The target is a flavin reductase-like domain-containing protein: MTVDATALRSVLRAHPSGVTVLTAAGSDGPLGVTVTSFTSISAEPALVAVALADTSTTWTKMAHSEHFAIHLLGADQVATALRFATPGVDRFAPPTAWYSGPFDVPYLAACRGRLLCSRHSTVRLGDHHLLVGSVEQVEHGERGDGLVHRHGDLQPVTTPPPART

The starting design is a 70-residue minibinder: MLTFEELFEKLKKALFEDFIDNPEEMTKYLHEQYKEWSKEAKSEEEKEELNKVFNKLYDEYAEEYQKRRQ

Modelled complex:
């Protein structure tokens, strides 16, 4: 017990994280949640991971689902990120644009990229589960910069225009 | 009996006056507003216009929210 949790959170708050939406089919309808813990693990085999809180309603309801999707959000998708981070609303009700993908996994109509995953393994770490997915399909979405979470806020990645001569 | 343009302006005013610093409450508010106004959309065309109005509200809120936090 050598690290103060307040100090840890203070340091981590400044670190930028990519913003994603994880979706899965649930027994009572589509599930989805904004996740800022996405990371790539390996290219061969193709593995990715996300961390979900033990108390996450989405995690609880998808705990036995074999498939899920990870949507990499673009810089212009702040509203989507806010919607899927809000508890107590039907995130898939209109006007959310989505459709059923393979294995009934909900697909958001717009994203920077989409990964269809099967469950590889799950590791309980403290008060979270690390969900590891085997990537089965990759789909590019609209071109553009990604969405970043930093200092408790959602921020687009700003890329300066190329210099002109 | 509001037009879609009048509905947009009415809800936008509420979002920017009452919810601008609270995206969680904004999302809940628009969710409830969509449910109420969708009861009055009788045709598929009216439902599509309502969806456009609400998508625009979400996007304009997000844009203003980001602008104020820079």
């Amino acid at each position: 017990m050598t690290v103060d949790a307040t100090a840890l959170r203070s340091v981590l708050r400044a670190h930028p994280s990519g913003v994603t939406v994880l979706t899965a089919a649930g027994s009572d309808g589509p599930l989805g949640v904004t996740v800022t813990s996405f990371t790539s693990i390996s290219a061969e085999p193709a593995l990715v991971a996300v961390a979900l809180a033990d108390t996450s309603t989405t995690w609880t309801k998808m705990a036995h689902s074999e498939h899920f999707a990870i949507h990499l959000l673009g810089a212009d998708q702040v509203a989507t990120a806010l919607r899927f981070a809000t508890p107590g609303v039907d995130r898939f009700a209109p006007p959310t644009a989505w459709y059923s993908g393979p294995f009934d996994v909900p697909y958001l109509a717009a994203c920077r990229g989409r990964l269809l995953c099967s469950r590889h393994s799950t590791v309980r770490l403290g008060d979270h589960h690390l969900l590891v997915g085997s990537v089965e399909q990759v789909e590019h979405g609209e071109r553009g910069d990604g969405l970043v979470h930093r200092h408790g806020d959602l921020q687009p990645v700003t890329t300066p225009p190329p210099a002109r001569t | 009996m509001l037009t879609f343009e009048e509905l947009f302006e009415k809800l936008k005013k509420a979002l920017f006056e009452d919810f601008i610093d609270n995206p969680e409450e904004m999302t809940k508010y628009l969710h409830e507003q969509y449910k109420e106004w969708s009861k009055e959309a009788k045709s598929e065309e009216e439902k599509e216009e309502l969806n456009k109005v609400f998508n625009k509200l979400y996007d304009e809120y997000a844009e203003e929210y980001q602008k104020r936090r820079q």

The site on the target has three parts: a helix bearing Val78, Ala79, Leu82 and Arg83; a loop running from Thr86 through Val89 and Asp90 to Pro94 and Pro95; and a strand from Asp153 to Pro156. The binder's second helix lies mainly along the loop, while its third runs from Pro95 past the target helix to Asp153. All structures and changes in binding described here come from computation, and none has been measured.

Each candidate is made from the running best and compared with it, beginning with the starting design. Mutated positions always belong to the binder.

## Candidate 1: positions 31 and 58

With tyrosine in place of His31 and arginine in place of Tyr58, the design ranks far worse. Originally, His31 rests against the target's Val89 and Asp90, and Tyr58 against its Arg83 and Pro95. The candidate cannot be placed on the target with confidence. An arginine beside Arg83 could be repelled by the like charge, but either mutation might be responsible.

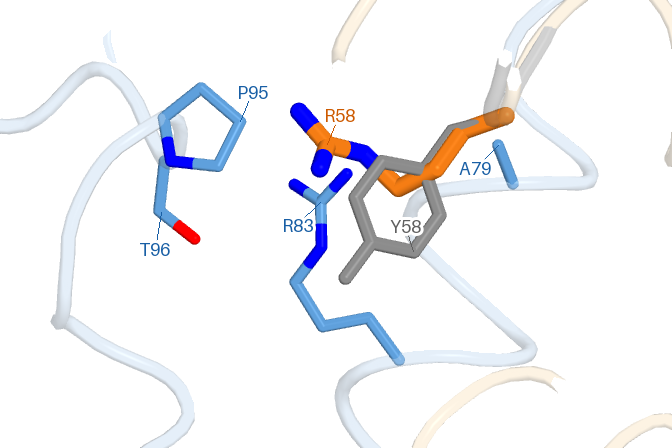
Arginine (orange) in place of Tyr58 (gray), laid onto the earlier pose, with target residues including Arg83 and Pro95 in blue. Only one of the repeated predictions is pictured each time, with dashes for its possible hydrogen bonds; the description keeps to bonds found in a majority of the models.

## Candidate 2: position 31

Glutamate in place of His31, on its own, is predicted to be very harmful. Again no reliable bound arrangement emerges. The mutation removes a ring that lies against the target's Val89 and brings a negative charge toward its Asp90, and either change could be costly. The starting design remains the running best.

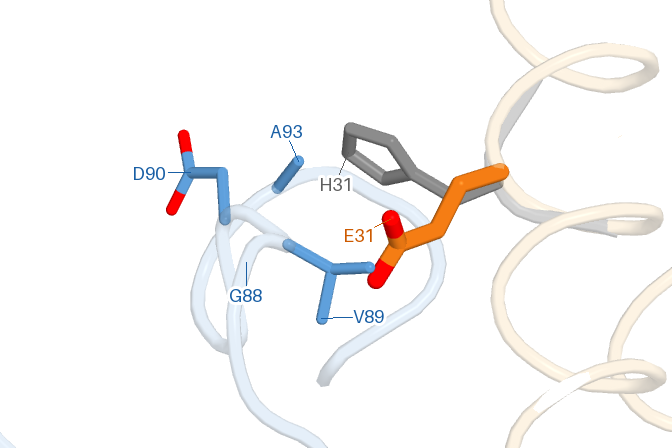
Glutamate in place of His31, laid onto the earlier pose near the target's Val89 and Asp90.

## Candidate 3: positions 55 and 66

Alanine in place of Asn55, together with leucine in place of Gln66, gives higher predicted affinity. Ala55 still touches the target's Pro95, although the binder's Tyr34 and Asn51 no longer do. Leu66 keeps the glutamine's contact with Val78 and also reaches Pro156. A hydrocarbon side chain plausibly suits these nonpolar target residues better than an amide, but the credit cannot be divided between the mutations. Both enter the running best.

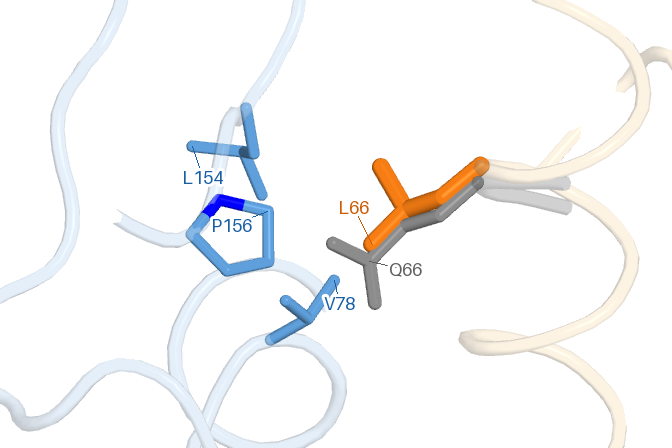
Leucine in place of Gln66, with the target's Val78, Leu154 and Pro156.

## Candidate 4: position 34

Valine in place of Tyr34 is predicted to be harmless, though it brings no gain. Both side chains touch the target's Pro94, which suggests that this contact does not need an aromatic ring. The running best keeps tyrosine.

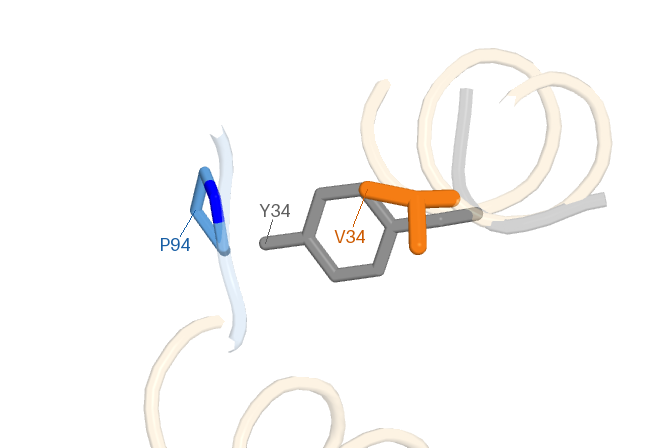
Valine in place of Tyr34, beside the target's Pro94.

## Candidate 5: position 58

A candidate with aspartate in place of Tyr58 is superior by the score. Where the tyrosine lies against the target's Arg83 and Pro95, the aspartate touches Ala79 and forms a salt bridge with Arg83. Pairing with that positive charge is a likely source of the gain.

Other contacts change too. The binder's Tyr65 now meets Val78 and Leu154 and hydrogen-bonds to the Leu154 backbone, while Glu24 leaves Pro87, Ala55 leaves Pro95 and Ala62 leaves Ala79. The benefit may therefore be spread across the interface. Asp58 is carried forward.

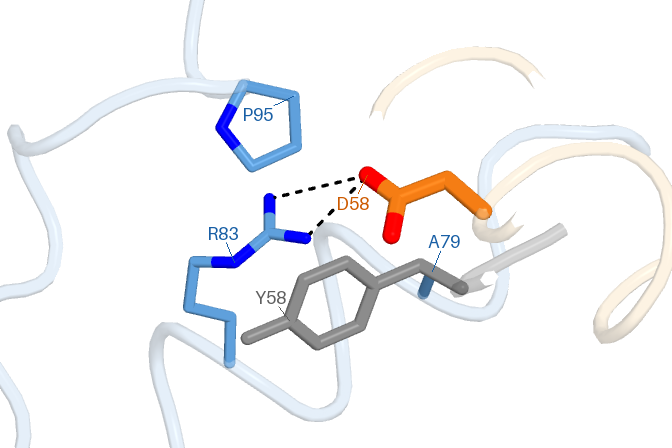
Aspartate in place of Tyr58, with the target's Ala79, Arg83 and Pro95.

## Candidate 6: position 27

Isoleucine in place of Thr27 makes the predicted affinity much higher. Threonine sits among the target's Arg83, Thr86 and Val89; isoleucine keeps these neighbors and extends to Leu82. Both residues branch at the beta carbon, but isoleucine is longer and has no hydroxyl. It probably fills this space more completely and buries more nonpolar surface. The candidate becomes the running best.

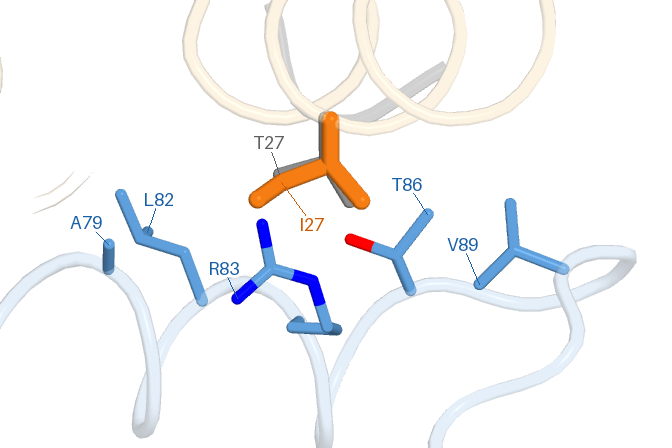
Isoleucine in place of Thr27, among the target's Leu82, Arg83, Thr86 and Val89.

## Candidate 7: position 62

With glycine in place of Ala62, the ranking is essentially unchanged. Alanine's methyl group rests on the target's Val78, which glycine only grazes. That contact appears to contribute little, and alanine stays.

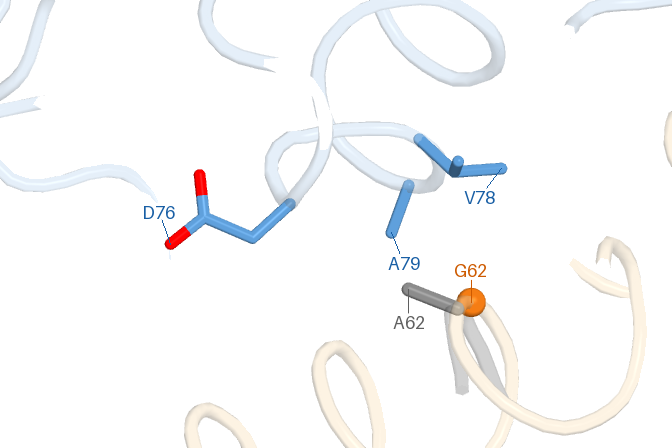
Glycine in place of Ala62, near the target's Asp76, Val78 and Ala79.

## Candidate 8: positions 27 and 62

Serine in place of Ile27, combined with tryptophan in place of Ala62, ranks far worse. The model finds no dependable way to seat this binder. Serine is probably too small and polar to replace isoleucine against the target's Leu82 and Val89, and tryptophan may be too bulky beside Val78. The pair does not reveal which matters more, and neither is kept.

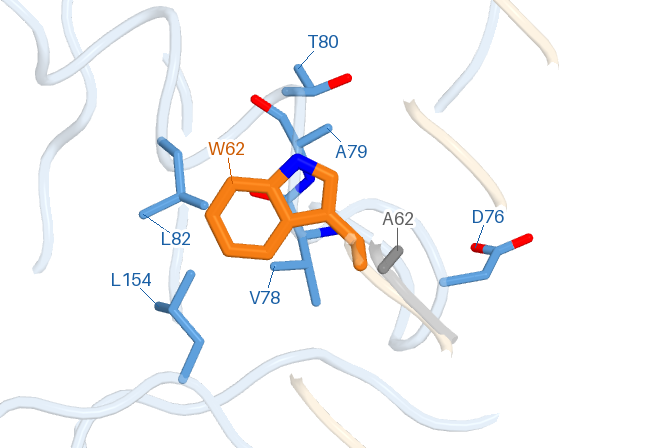
Tryptophan in place of Ala62, laid onto the earlier pose near the target's Val78, Ala79 and Leu82.

## Candidate 9: position 31

Glutamate in place of His31, now on the current running best, is inferior by the score. Here histidine lies against the target's Val89 and Asp90 and hydrogen-bonds to the Asp90 backbone. Glutamate retains the Val89 contact and a backbone hydrogen bond, but loses the close fit against Asp90, perhaps because the two acids repel. The penalty is milder than in candidate 2, possibly because the intervening mutations help hold the binder in place. Histidine stays.

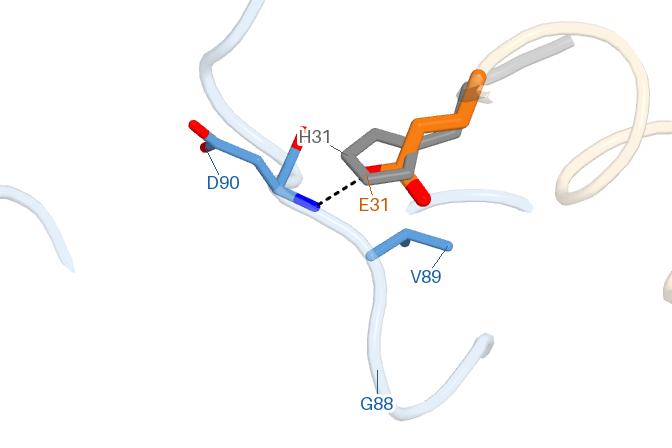
Glutamate in place of His31, with the target's Gly88, Val89 and Asp90.

## Candidate 10: position 62

Leucine in place of Ala62 is predicted to be strongly harmful, and it is rejected. Alanine fits against the target's Val78, whereas with leucine the binder's placement becomes uncertain. Since glycine is tolerated and the tryptophan candidate also fares badly, the likely limit is space. A nonpolar neighbor does not guarantee room for a larger nonpolar side chain.

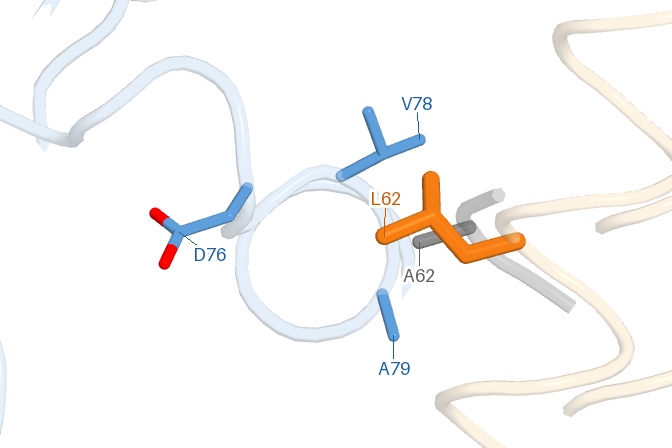
Leucine in place of Ala62, with the target's Asp76, Val78 and Ala79.

## Candidate 11: position 51

Threonine in place of Asn51 leaves predicted affinity about where it was. Each of these small polar residues touches the target's Pro94, and the proline seems not to discriminate between them. The running best retains asparagine.

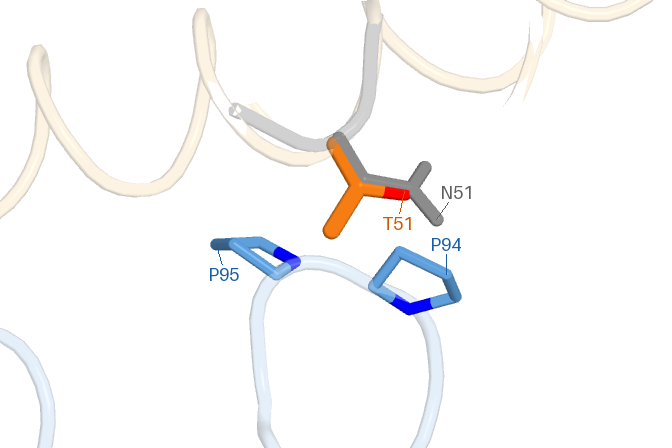
Threonine in place of Asn51, near the target's Pro94 and Pro95.

## Candidate 12: position 22

The design with lysine in place of Asn22 ranks about level with the running best. This position lies in a binder loop, and neither residue makes lasting contact with the target, so the added charge has no evident partner there. The mutation is not adopted.

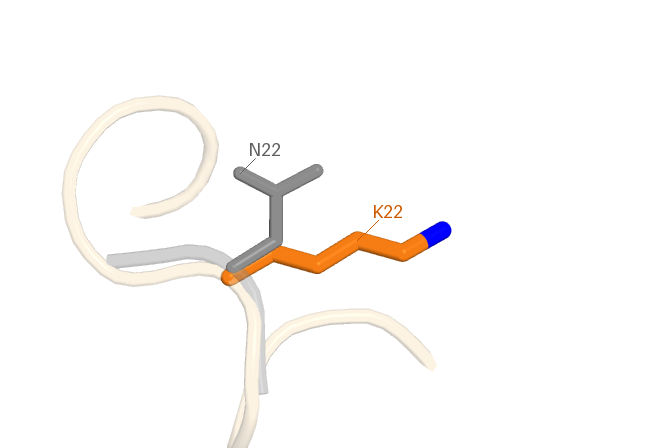
Lysine in place of Asn22, with no target residue near enough to be drawn.

## Candidate 13: positions 31 and 61

Glutamate in place of His31 and tryptophan in place of Tyr61 together give much lower predicted affinity. Glu31 again keeps Val89 and the backbone hydrogen bond while losing its fit against the target's Asp90. Trp61 settles against Leu82, which the tyrosine only brushes. However, the binder's Tyr65 loses both its packing and its hydrogen bond with Leu154, and Leu66 loses its contact with Gln155.

The drop exceeds that for glutamate alone in candidate 9, suggesting that the larger ring gains its contact at the expense of those along the target strand. Neither mutation is retained.

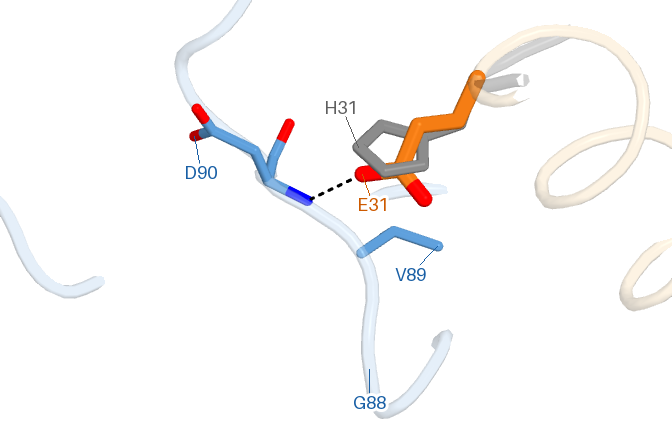
Glutamate in place of His31, shown beside the target's Gly88, Val89 and Asp90.

## Candidate 14: position 54

With tyrosine in place of Phe54, the design ranks worse. Both rings lie against the target's Pro95, so the contacts do not explain the difference. The added hydroxyl may be partly buried without a partner. Phenylalanine is kept.

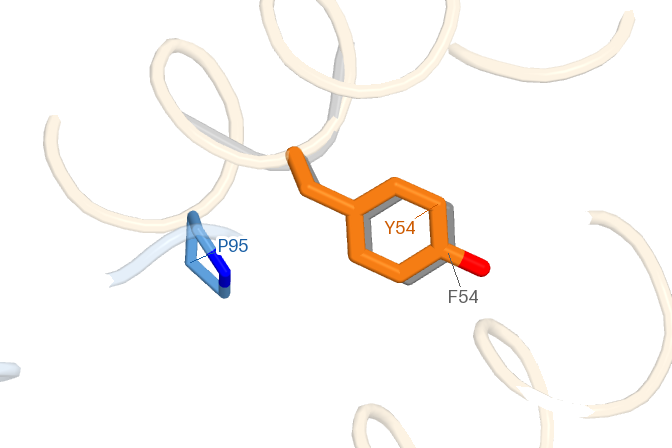
Tyrosine in place of Phe54, against the target's Pro95.

## Candidate 15: position 36

Lysine in place of Glu36 is predicted to be neutral. Although this second-helix position reverses its charge, neither side chain engages the target consistently. The binder's Tyr61 picks up a contact with Leu82 without apparent benefit, and the running best is unchanged.

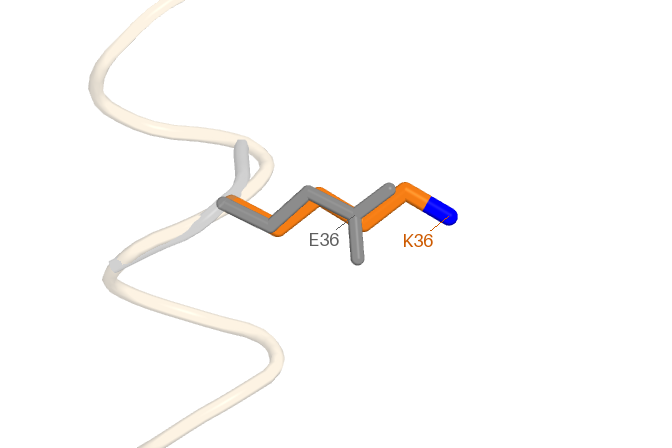
Lysine in place of Glu36, with no target residue close enough to appear.

## Candidate 16: positions 27 and 69

Tyrosine in place of Ile27, along with phenylalanine in place of Arg69, is far inferior by the score. Tyr27 touches the target's Arg83, Thr86 and Val89 and hydrogen-bonds to the Arg83 backbone, but misses Leu82. Phe69 cannot reproduce the arginine's salt bridge with Asp153 and has no stable contact with the target.

The binder also shifts. Its Pro23, Lys28 and His31 lose Leu82, Thr86 and Val89, respectively, while Glu24 meets Gly88 and Val89, and His31 meets Ala93. Crowding at position 27 and the lost charge pair could both contribute. Both mutations are discarded.

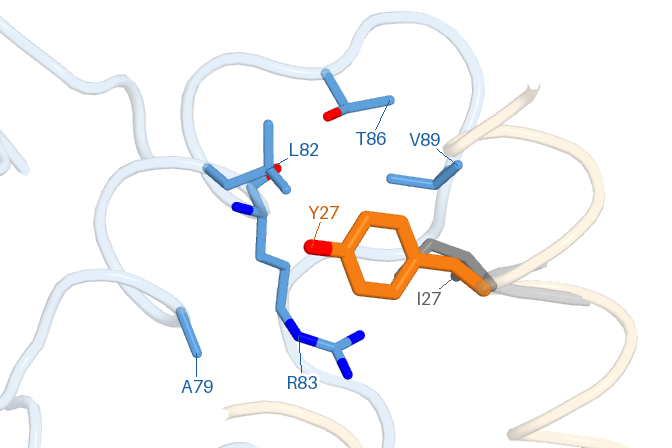
Tyrosine in place of Ile27, with the old binder laid onto the new pose near the target's Leu82, Arg83, Thr86 and Val89.

## Candidate 17: position 65

Valine in place of Tyr65 is predicted to be harmful. Tyrosine spans the target's Val78 and Leu154 and hydrogen-bonds to the Leu154 backbone. The shorter valine, which has no side-chain hydrogen-bonding group, touches only Pro156. The binder's Leu66 also loses Val78 and Gln155. New contacts from Tyr61 to Val78 and Leu82, and from Ala62 to Asp76, apparently do not compensate. Tyrosine remains.

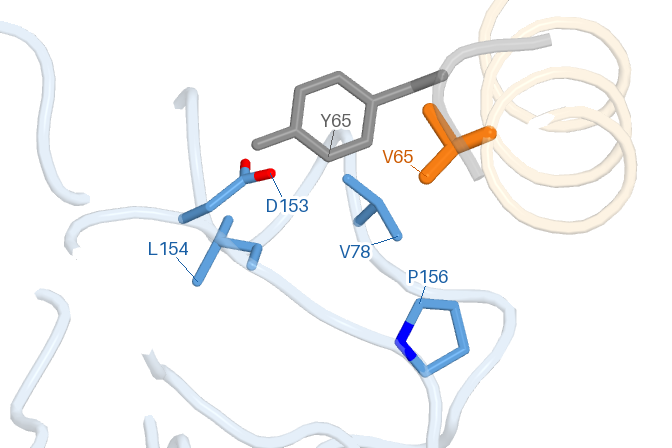
Valine in place of Tyr65, with the target's Val78, Leu154 and Pro156.

## Candidate 18: position 27

Predicted affinity is much lower with phenylalanine in place of Ile27. The ring touches the same target residues as isoleucine, namely Leu82, Arg83, Thr86 and Val89, but the binder moves. Its Lys28 trades Thr86 for Val89, His31 trades Val89 for Ala93, Glu24 reaches Thr86, and Asn51 leaves Pro94. As the tyrosine candidate also shifts, an aromatic ring here probably fits only by displacing the helix. Isoleucine is retained.

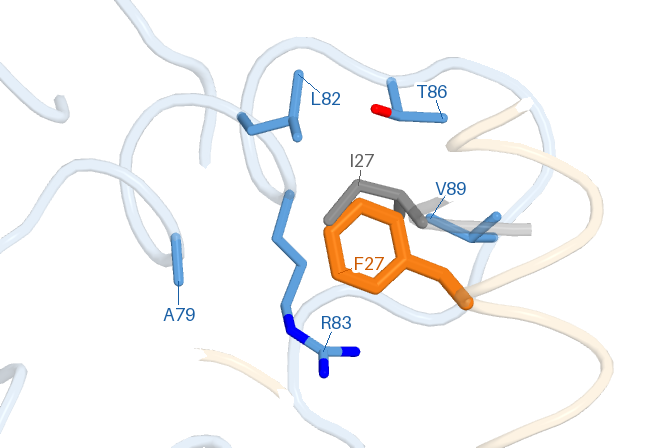
Phenylalanine in place of Ile27, among the target's Leu82, Arg83, Thr86 and Val89.

## The resulting design

The best design overall is candidate 6: MLTFEELFEKLKKALFEDFIDNPEEMIKYLHEQYKEWSKEAKSEEEKEELNKVFAKLDDEYAEEYLKRRQ

It carries isoleucine in place of Thr27, alanine in place of Asn55, aspartate in place of Tyr58 and leucine in place of Gln66. It ranks far better than the starting design, and its interface is modelled with confidence.

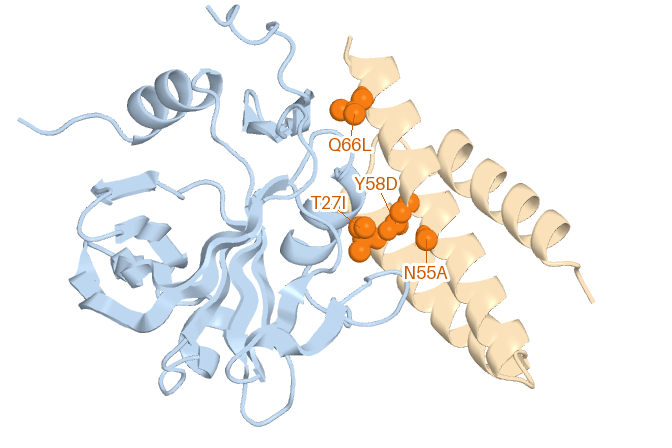
The whole final complex, with the target in pale blue, the binder in pale orange and the side chains that differ from the start as orange spheres.

## What this target wants from a binder

Along the binder's second helix, the predictions favor a medium-sized, branched nonpolar residue at position 27, where isoleucine fits among the target's Leu82, Arg83, Thr86 and Val89. They also favor histidine at position 31, against Val89 and Asp90.

Along the third helix, they favor phenylalanine at 54 against Pro95, aspartate at 58 opposite Arg83, and a very small residue at 62 beside Val78. Tyrosine at 65 supplies both packing and a backbone hydrogen bond at the target's Leu154. Leucine at 66, against Val78, Gln155 and Pro156, and arginine at 69, paired with Asp153, complete the interface, although neither is tested by a single mutation.

The predictions disfavor aromatic rings at 27, glutamate at 31, tyrosine at 54, bulk at 62 and a short valine at 65, and they cast doubt on tryptophan at 61. Positions 22, 34, 36 and 51 tolerate the substitutions tried but gain nothing from them.